Biochemist: The target is a bAvd-like domain-containing protein from the Parcubacteria group.

Target sequence: MQLPNVVFEFVLKQQDIFFVLFADVKFLPRGEQVLKINYLIKHMINDTHKLSGQFSMDIPIFKKTYDFMREFYVFELDFPKKDRYTLGQRCEFYIVDVLEGVMIAAQTEKSKKLQILEGVSNKLDLLKVFIRLSADLKILSDKRYIVCQNHLQEIGRMLGGWMRSVRE

Starting minibinder: MEALFYLFLVLIKFAKSIIEKSPEKEKLLKKLKRVKKDYDKFAKVYFKIREAVLTGKTSPEELEKLFKELRRLAKEGREDNKKLSQ

Predicted complex (target, then binder):
Amino acid sequence: MQLPNVVFEFVLKQQDIFFVLFADVKFLPRGEQVLKINYLIKHMINDTHKLSGQFSMDIPIFKKTYDFMREFYVFELDFPKKDRYTLGQRCEFYIVDVLEGVMIAAQTEKSKKLQILEGVSNKLDLLKVFIRLSADLKILSDKRYIVCQNHLQEIGRMLGGWMRSVRE
Amino acid sequence: MEALFYLFLVLIKFAKSIIEKSPEKEKLLKKLKRVKKDYDKFAKVYFKIREAVLTGKTSPEELEKLFKELRRLAKEGREDNKKLSQ
Repeated sequence: MQLPNVVFEFVLKQQDIFFVLFADVKFLPRGEQVLKINYLIKHMINDTHKLSGQFSMDIPIFKKTYDFMREFYVFELDFPKKDRYTLGQRCEFYIVDVLEGVMIAAQTEKSKKLQILEGVSNKLDLLKVFIRLSADLKILSDKRYIVCQNHLQEIGRMLGGWMRSVRE
Repeated sequence: MEALFYLFLVLIKFAKSIIEKSPEKEKLLKKLKRVKKDYDKFAKVYFKIREAVLTGKTSPEELEKLFKELRRLAKEGREDNKKLSQ
């Protein structure tokens, strides 16, 4: 199967998961949401492994950021409702901005990658600020903050290494 | 969770860019337009429900009608995806 067809089939699979998540799972009791969200997001990651040789999804930083997004959604279920739609949603969009930037950089020629990756670094820094704010406001527990911090530090090390290799 | 709506649009954009460079672009772009159309219908109703819940000004009857429409659009979109896969 050629790359355009593989990418299209990946989009179809993600849309199916999207429909199930937002039509059915979103309206379940919170406990069932946690289990179903974890299952569905884990299933999305597993499908990206099948595309790894033909799409930018095999980039370790993309996979690590996607894993963080999954865990953050689970943590967010315990946010107060008002904070989920403000602080939580802002964090979600920064995470997706990092994912988008990584995908663009992977498909961009080396001479132009650094500018894109610098933009990703700025979004990651903003994400770190809002994760810390969430802990300072007692919206994230100390234990969950440490989990988030560990993810973000690992993603930061991968990003820094990539930017360094692009400069050489 | 609602950033996943944005992520899906990002995925469509990148799929489109790859497909446009393909000799099969006419077939696959037509299919991708169908995917986007089903997404747009679903997203529109989803955000209507979100607004109705946040404002509290929508009757229980109208809100239930919106939920039924949302589920119908999801089912229709998943059936379309089965037909588009091949």

Structural biologist: Every structure and binding outcome here is computed rather than measured.

Biochemist: What does methionine in place of the binder's Asn81 do?

Structural biologist: It brings a predicted loss, so the starting design remains the reference. In helix 3, asparagine hydrogen-bonds to target Gln15 and Asp16. Methionine reaches them but gives up those bonds, suggesting this spot prefers a polar partner.

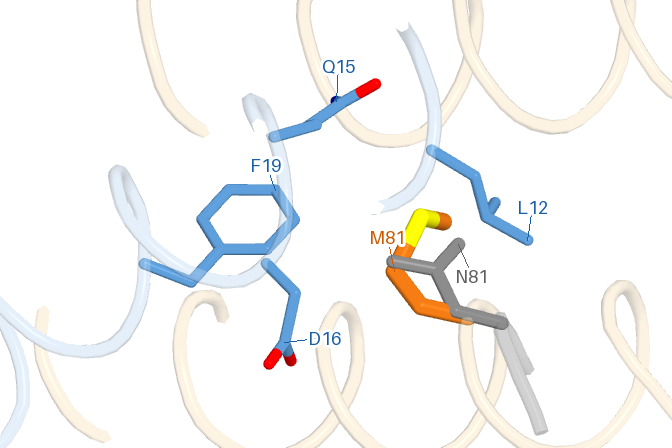
Methionine in place of Asn81 (old side chain gray, new orange), with target Leu12, Gln15 and Asp16 in blue. The close-ups each come from a single predicted structure, whose polar contacts are dashed; a bond that most other predictions lack is treated as absent in the text.

Biochemist: And tyrosine in place of Phe5, in helix 1?

Structural biologist: The result is a predicted loss. Phenylalanine rests against target Phe18 and Phe22, whereas tyrosine finds no lasting contact. Its hydroxyl probably suits that oily patch poorly.

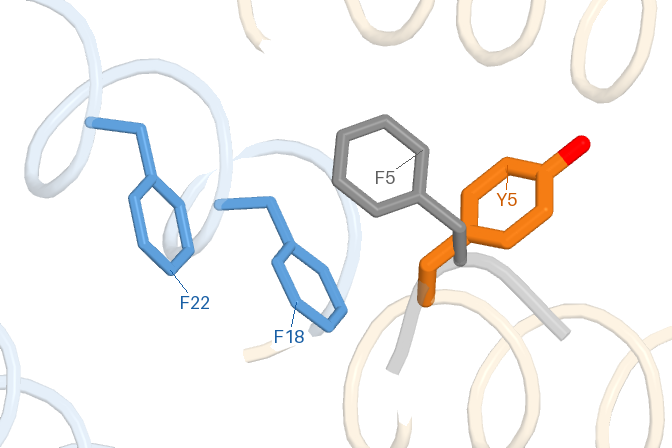
Tyrosine in place of Phe5, with target Phe18 and Phe22.

Biochemist: What about serine in place of Glu24, leucine in place of Lys31 and aspartate in place of Asn81?

Structural biologist: A large predicted loss, with no reliable placement of the binder. Originally, loop residue Glu24 bonds to target Asn5, and Lys31 in helix 2 lies against target Phe8. Aspartate at 81 might repel target Asp16, but the mutations cannot be judged separately.

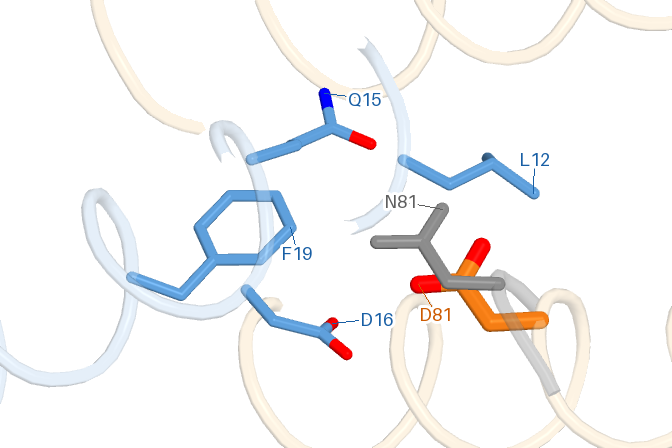
Aspartate in place of Asn81, overlaid on the reference pose near target Gln15 and Asp16.

Biochemist: Isoleucine in place of Leu7, with asparagine in place of Ile12?

Structural biologist: This helix 1 pair gives a predicted loss. Isoleucine keeps leucine's contacts with target Met69 and Val96, adding Tyr66 and Leu99, while position 12 loses a faint touch on target Val11. The binder's Met1 and Tyr6 also shed contacts, leaving the cause unclear.

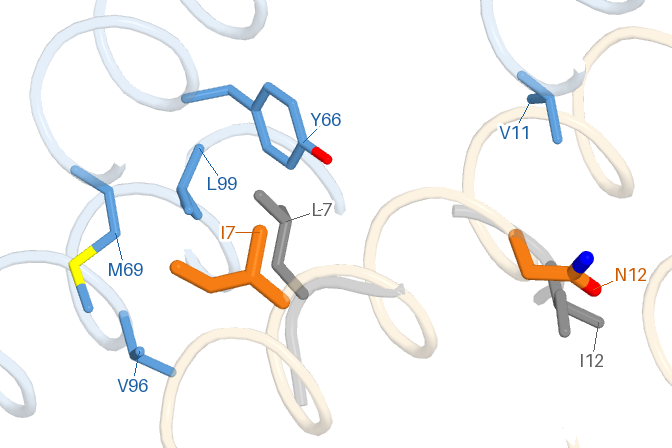
Isoleucine in place of Leu7 and asparagine in place of Ile12, with target Val11, Met69 and Val96.

Biochemist: How about glutamate in place of Val53 and arginine in place of Phe67?

Structural biologist: That is a predicted gain, and the variant becomes the reference. In helix 3, arginine lies against target Phe27 as phenylalanine did, while glutamate in helix 2 newly grazes it. Arginine can pair favorably with aromatic rings, though either mutation could be responsible.

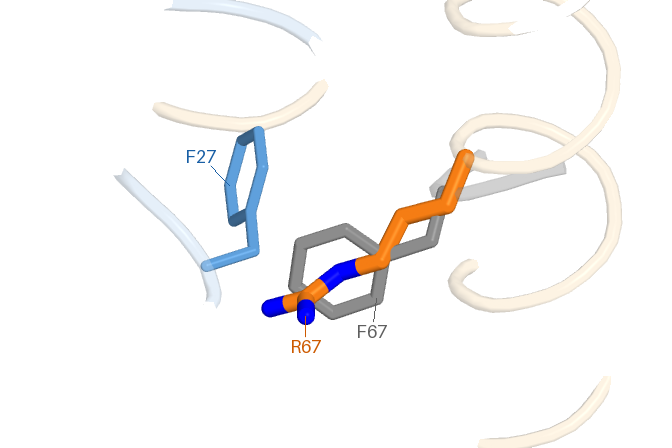
Arginine in place of Phe67, with target Phe27.

Biochemist: Lysine in place of Pro60, plus lysine in place of Arg72?

Structural biologist: The prediction is essentially unchanged, and the reference stays. Neither helix 3 position holds a steady target contact, before or after.

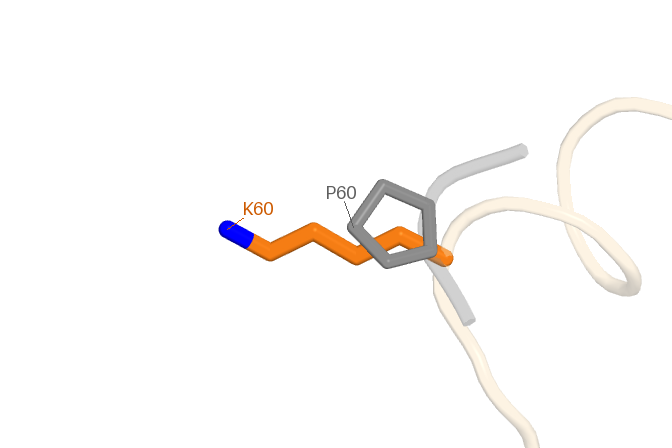
Lysine in place of Pro60, with no target residue near enough to draw.

Biochemist: Asparagine in place of Asp38?

Structural biologist: Again, no real predicted change. Either residue only skims target Gln15 and Phe19 from helix 2, so its charge seems unimportant.

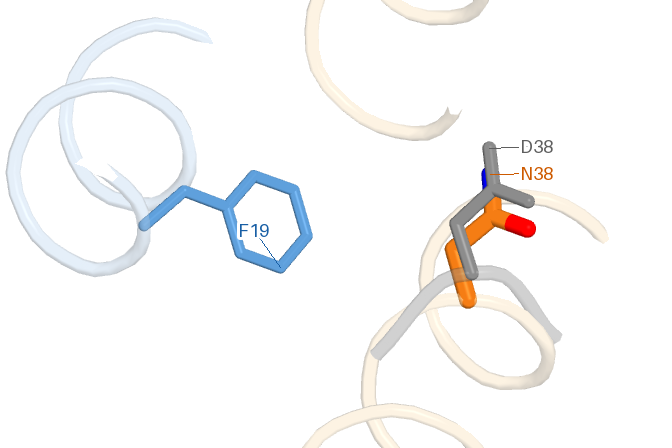
Asparagine in place of Asp38, with target Phe19.

Biochemist: What happens with phenylalanine in place of Leu11?

Structural biologist: A large predicted gain makes this the new reference. The helix 1 ring keeps leucine's contacts with target Phe10, Gln14 and Met103 and also reaches Phe62, probably filling a largely hydrophobic pocket more completely. The backbone of binder Glu2 and Ala3 also recovers hydrogen bonds to target Glu92.

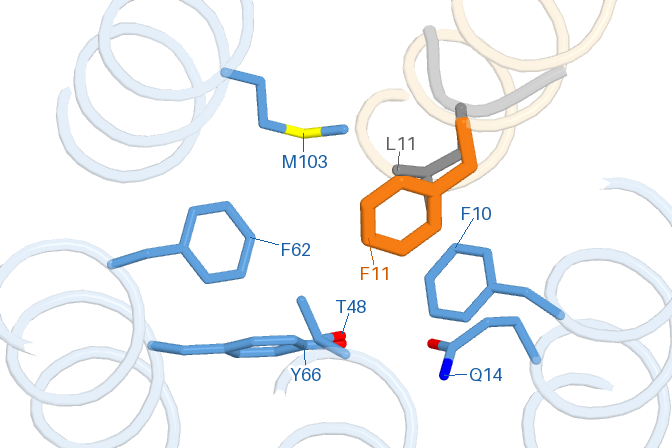
Phenylalanine in place of Leu11, with target Phe10, Gln14, Phe62 and Met103.

Biochemist: Methionine in place of Ile19, and tyrosine in place of Ser85?

Structural biologist: They come out about level in prediction, so neither is kept. Position 19, in helix 1, moves from target Pro4 to Phe8. Near the binder's end, tyrosine trades serine's hydrogen bond with target Glu9 for packing against Glu9 and Leu12. Binder Leu28 loses contacts, perhaps offsetting any benefit.

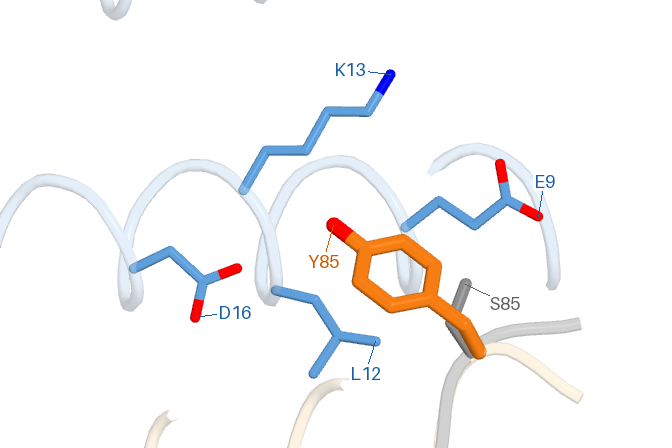
Tyrosine in place of Ser85, with target Glu9 and Leu12.

Biochemist: Threonine in place of Val35, with methionine in place of Arg67?

Structural biologist: Here the predicted loss is large, and the binder shifts. In helix 2, valine touches target Phe8 and makes a backbone-mediated bond with Gln15; threonine sits against Gln14 instead. Position 67 leaves target Phe27. Either mutation might trigger the movement.

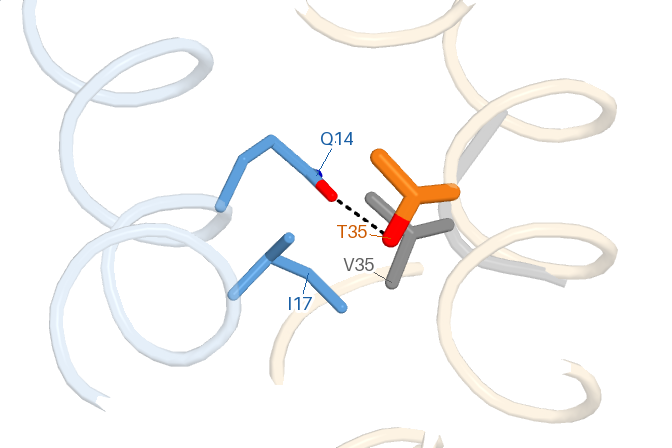
Threonine in place of Val35, with the reference overlaid on the variant's pose near target Gln14 and Ile17.

Biochemist: Leucine in place of Met1, and lysine in place of Glu53?

Structural biologist: No appreciable predicted change, so the reference holds. At the binder's tip, leucine meets target Leu21, Phe22, Ile37 and Tyr73 just as methionine does. Position 53 still only brushes target Phe27, apparently tolerating either charge.

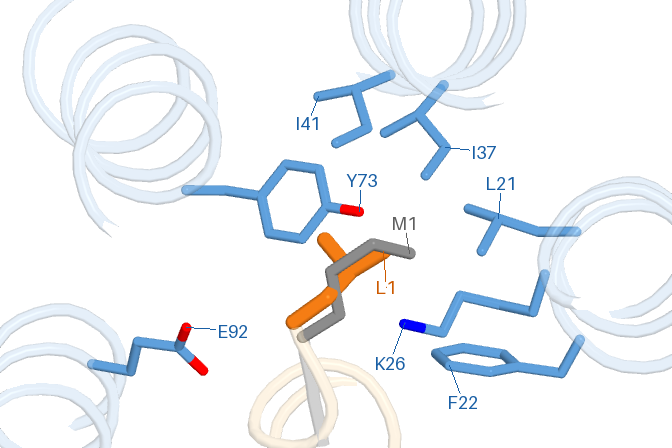
Leucine in place of Met1, with target Leu21, Phe22, Ile37 and Tyr73.

Biochemist: Lysine in place of Tyr6?

Structural biologist: It is a predicted tie, and tyrosine stays. Both lean from helix 1 onto target Phe93 and Val96. Lysine exchanges a hydrogen bond to target Glu100 for a salt bridge with Asp97, seemingly an even trade.

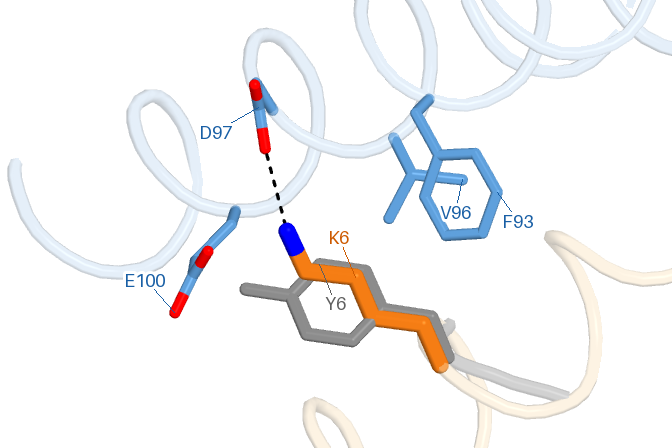
Lysine in place of Tyr6, with target Phe93, Val96, Asp97 and Glu100.

Biochemist: Asparagine in place of Arg78, together with valine in place of Leu84?

Structural biologist: A large predicted loss follows, with the binder docked differently. In helix 3, arginine lies against target Asp16 and Phe19, and leucine against target Phe8 and Leu12. The shorter replacements keep none of this, perhaps for lack of reach.

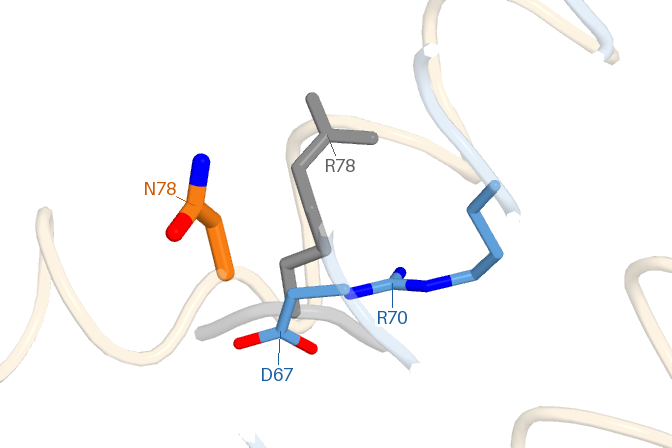
Asparagine in place of Arg78, with the reference overlaid on the variant's pose near target Asp67 and Arg70.

Biochemist: Arginine in place of Ile19, leucine in place of Val35 and valine in place of Phe42?

Structural biologist: The predicted loss is large, and no trustworthy complex emerges. The original residues cover target Pro4, Phe8 and the patch around Phe18, Phe19 and Phe22, respectively. Added charge, crowding or the missing helix 2 ring could each contribute.

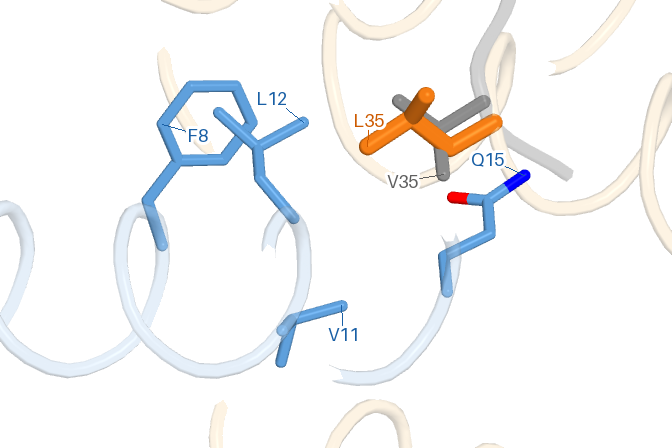
Leucine in place of Val35, with target Phe8, Val11, Leu12 and Gln15.

Biochemist: Phenylalanine in place of Glu2, isoleucine in place of Phe5 and leucine in place of Phe42?

Structural biologist: Together they yield a predicted loss. Position 2 swaps a hydrogen bond to target Gln89 for packing against Gln89 and Phe93. Positions 5 and 42 both lose target Phe18, hinting that smaller side chains cover the aromatic patch less well.

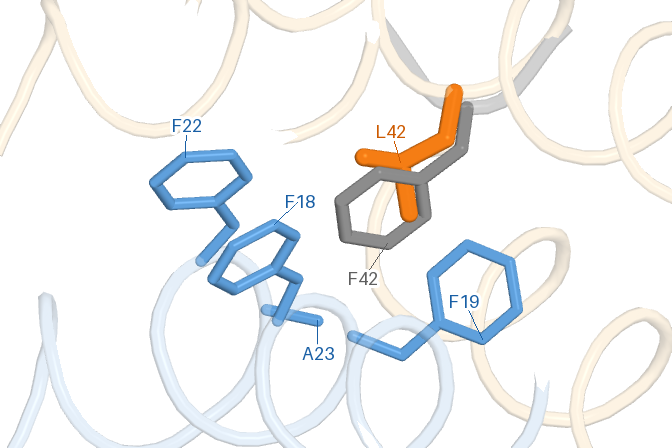
Leucine in place of Phe42, with target Phe18, Phe19, Phe22 and Ala23.

Biochemist: Phenylalanine in place of Tyr39?

Structural biologist: That gives a predicted loss. Tyrosine in helix 2 sits against target Phe18, but phenylalanine meets target Tyr66 in a different binding arrangement. The contacts don't explain why removing a hydroxyl does so much.

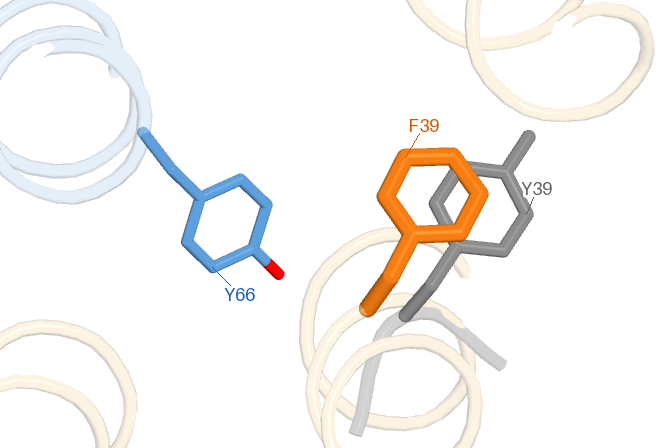
Phenylalanine in place of Tyr39, with the reference overlaid on the variant's pose near target Tyr66.

Biochemist: And leucine in place of Phe8, phenylalanine in place of Tyr39 and methionine in place of Ser85?

Structural biologist: This combination is a predicted gain and becomes the reference. In helix 1, leucine keeps target Gln14 and Gln15 while trading Val11 for Phe18. Binder Phe39 now stays on Phe18 too, so its effect appears to depend on context. Methionine drops serine's hydrogen bond but spreads across target Glu9, Leu12 and Lys13. No single mutation can claim the credit.

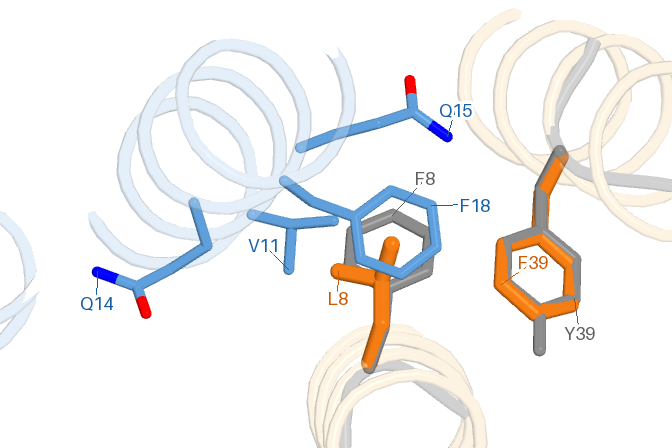
Leucine in place of Phe8 and phenylalanine in place of Tyr39, with target Val11, Gln14, Gln15 and Phe18.

Biochemist: Phenylalanine in place of Ala3, with lysine in place of Leu7?

Structural biologist: They produce a large predicted loss. Phenylalanine reaches target Met69 and Tyr73, but the binder's first residues lose their backbone bonds to target Glu92. Lysine bonds to target Gln14 and Tyr66 while abandoning Val96 and Leu99. Bulk at 3 and charge at 7 are both plausible causes.

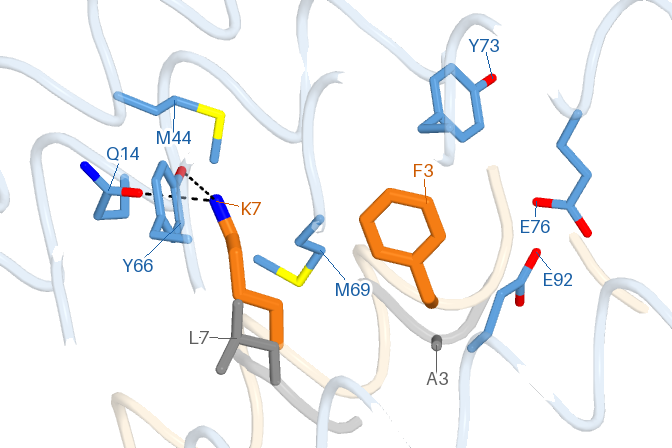
Phenylalanine in place of Ala3 and lysine in place of Leu7, with target Gln14, Tyr66, Met69 and Glu92.

Biochemist: Which design comes out best?

Structural biologist: The one carrying Leu8, Phe11, Phe39, Glu53, Arg67 and Met85, a large predicted gain over the start, with a confidently modelled interface.

Final sequence: MEALFYLLLVFIKFAKSIIEKSPEKEKLLKKLKRVKKDFDKFAKVYFKIREAELTGKTSPEELEKLRKELRRLAKEGREDNKKLMQ

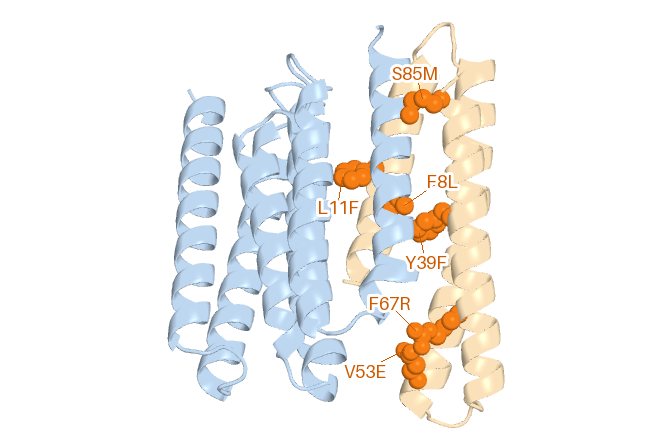
The final complex, target pale blue and binder pale orange, with side chains that differ from the start as orange spheres.

Biochemist: So what does this target want from a binder?

Structural biologist: The predictions favor a largely hydrophobic helix 1, above all phenylalanine at 11 reaching target Phe62. They favor phenylalanine at 5 against target Phe18 and Phe22, and asparagine at 81 bonding to target Gln15 and Asp16. Methionine or leucine serves at 1, and tyrosine or lysine at 6.

Evidence from combined mutations, which is less certain, supports small Ala3 beside target Glu92, oily Leu7, Val35 and Leu84, aromatic Phe42, and long Arg67 and Arg78 against target Phe27 and Phe19, respectively. The predictions argue against removing the hydroxyl at 39 in isolation, putting polar groups into oily patches, or shortening the side chains that cover the target's exposed phenylalanines.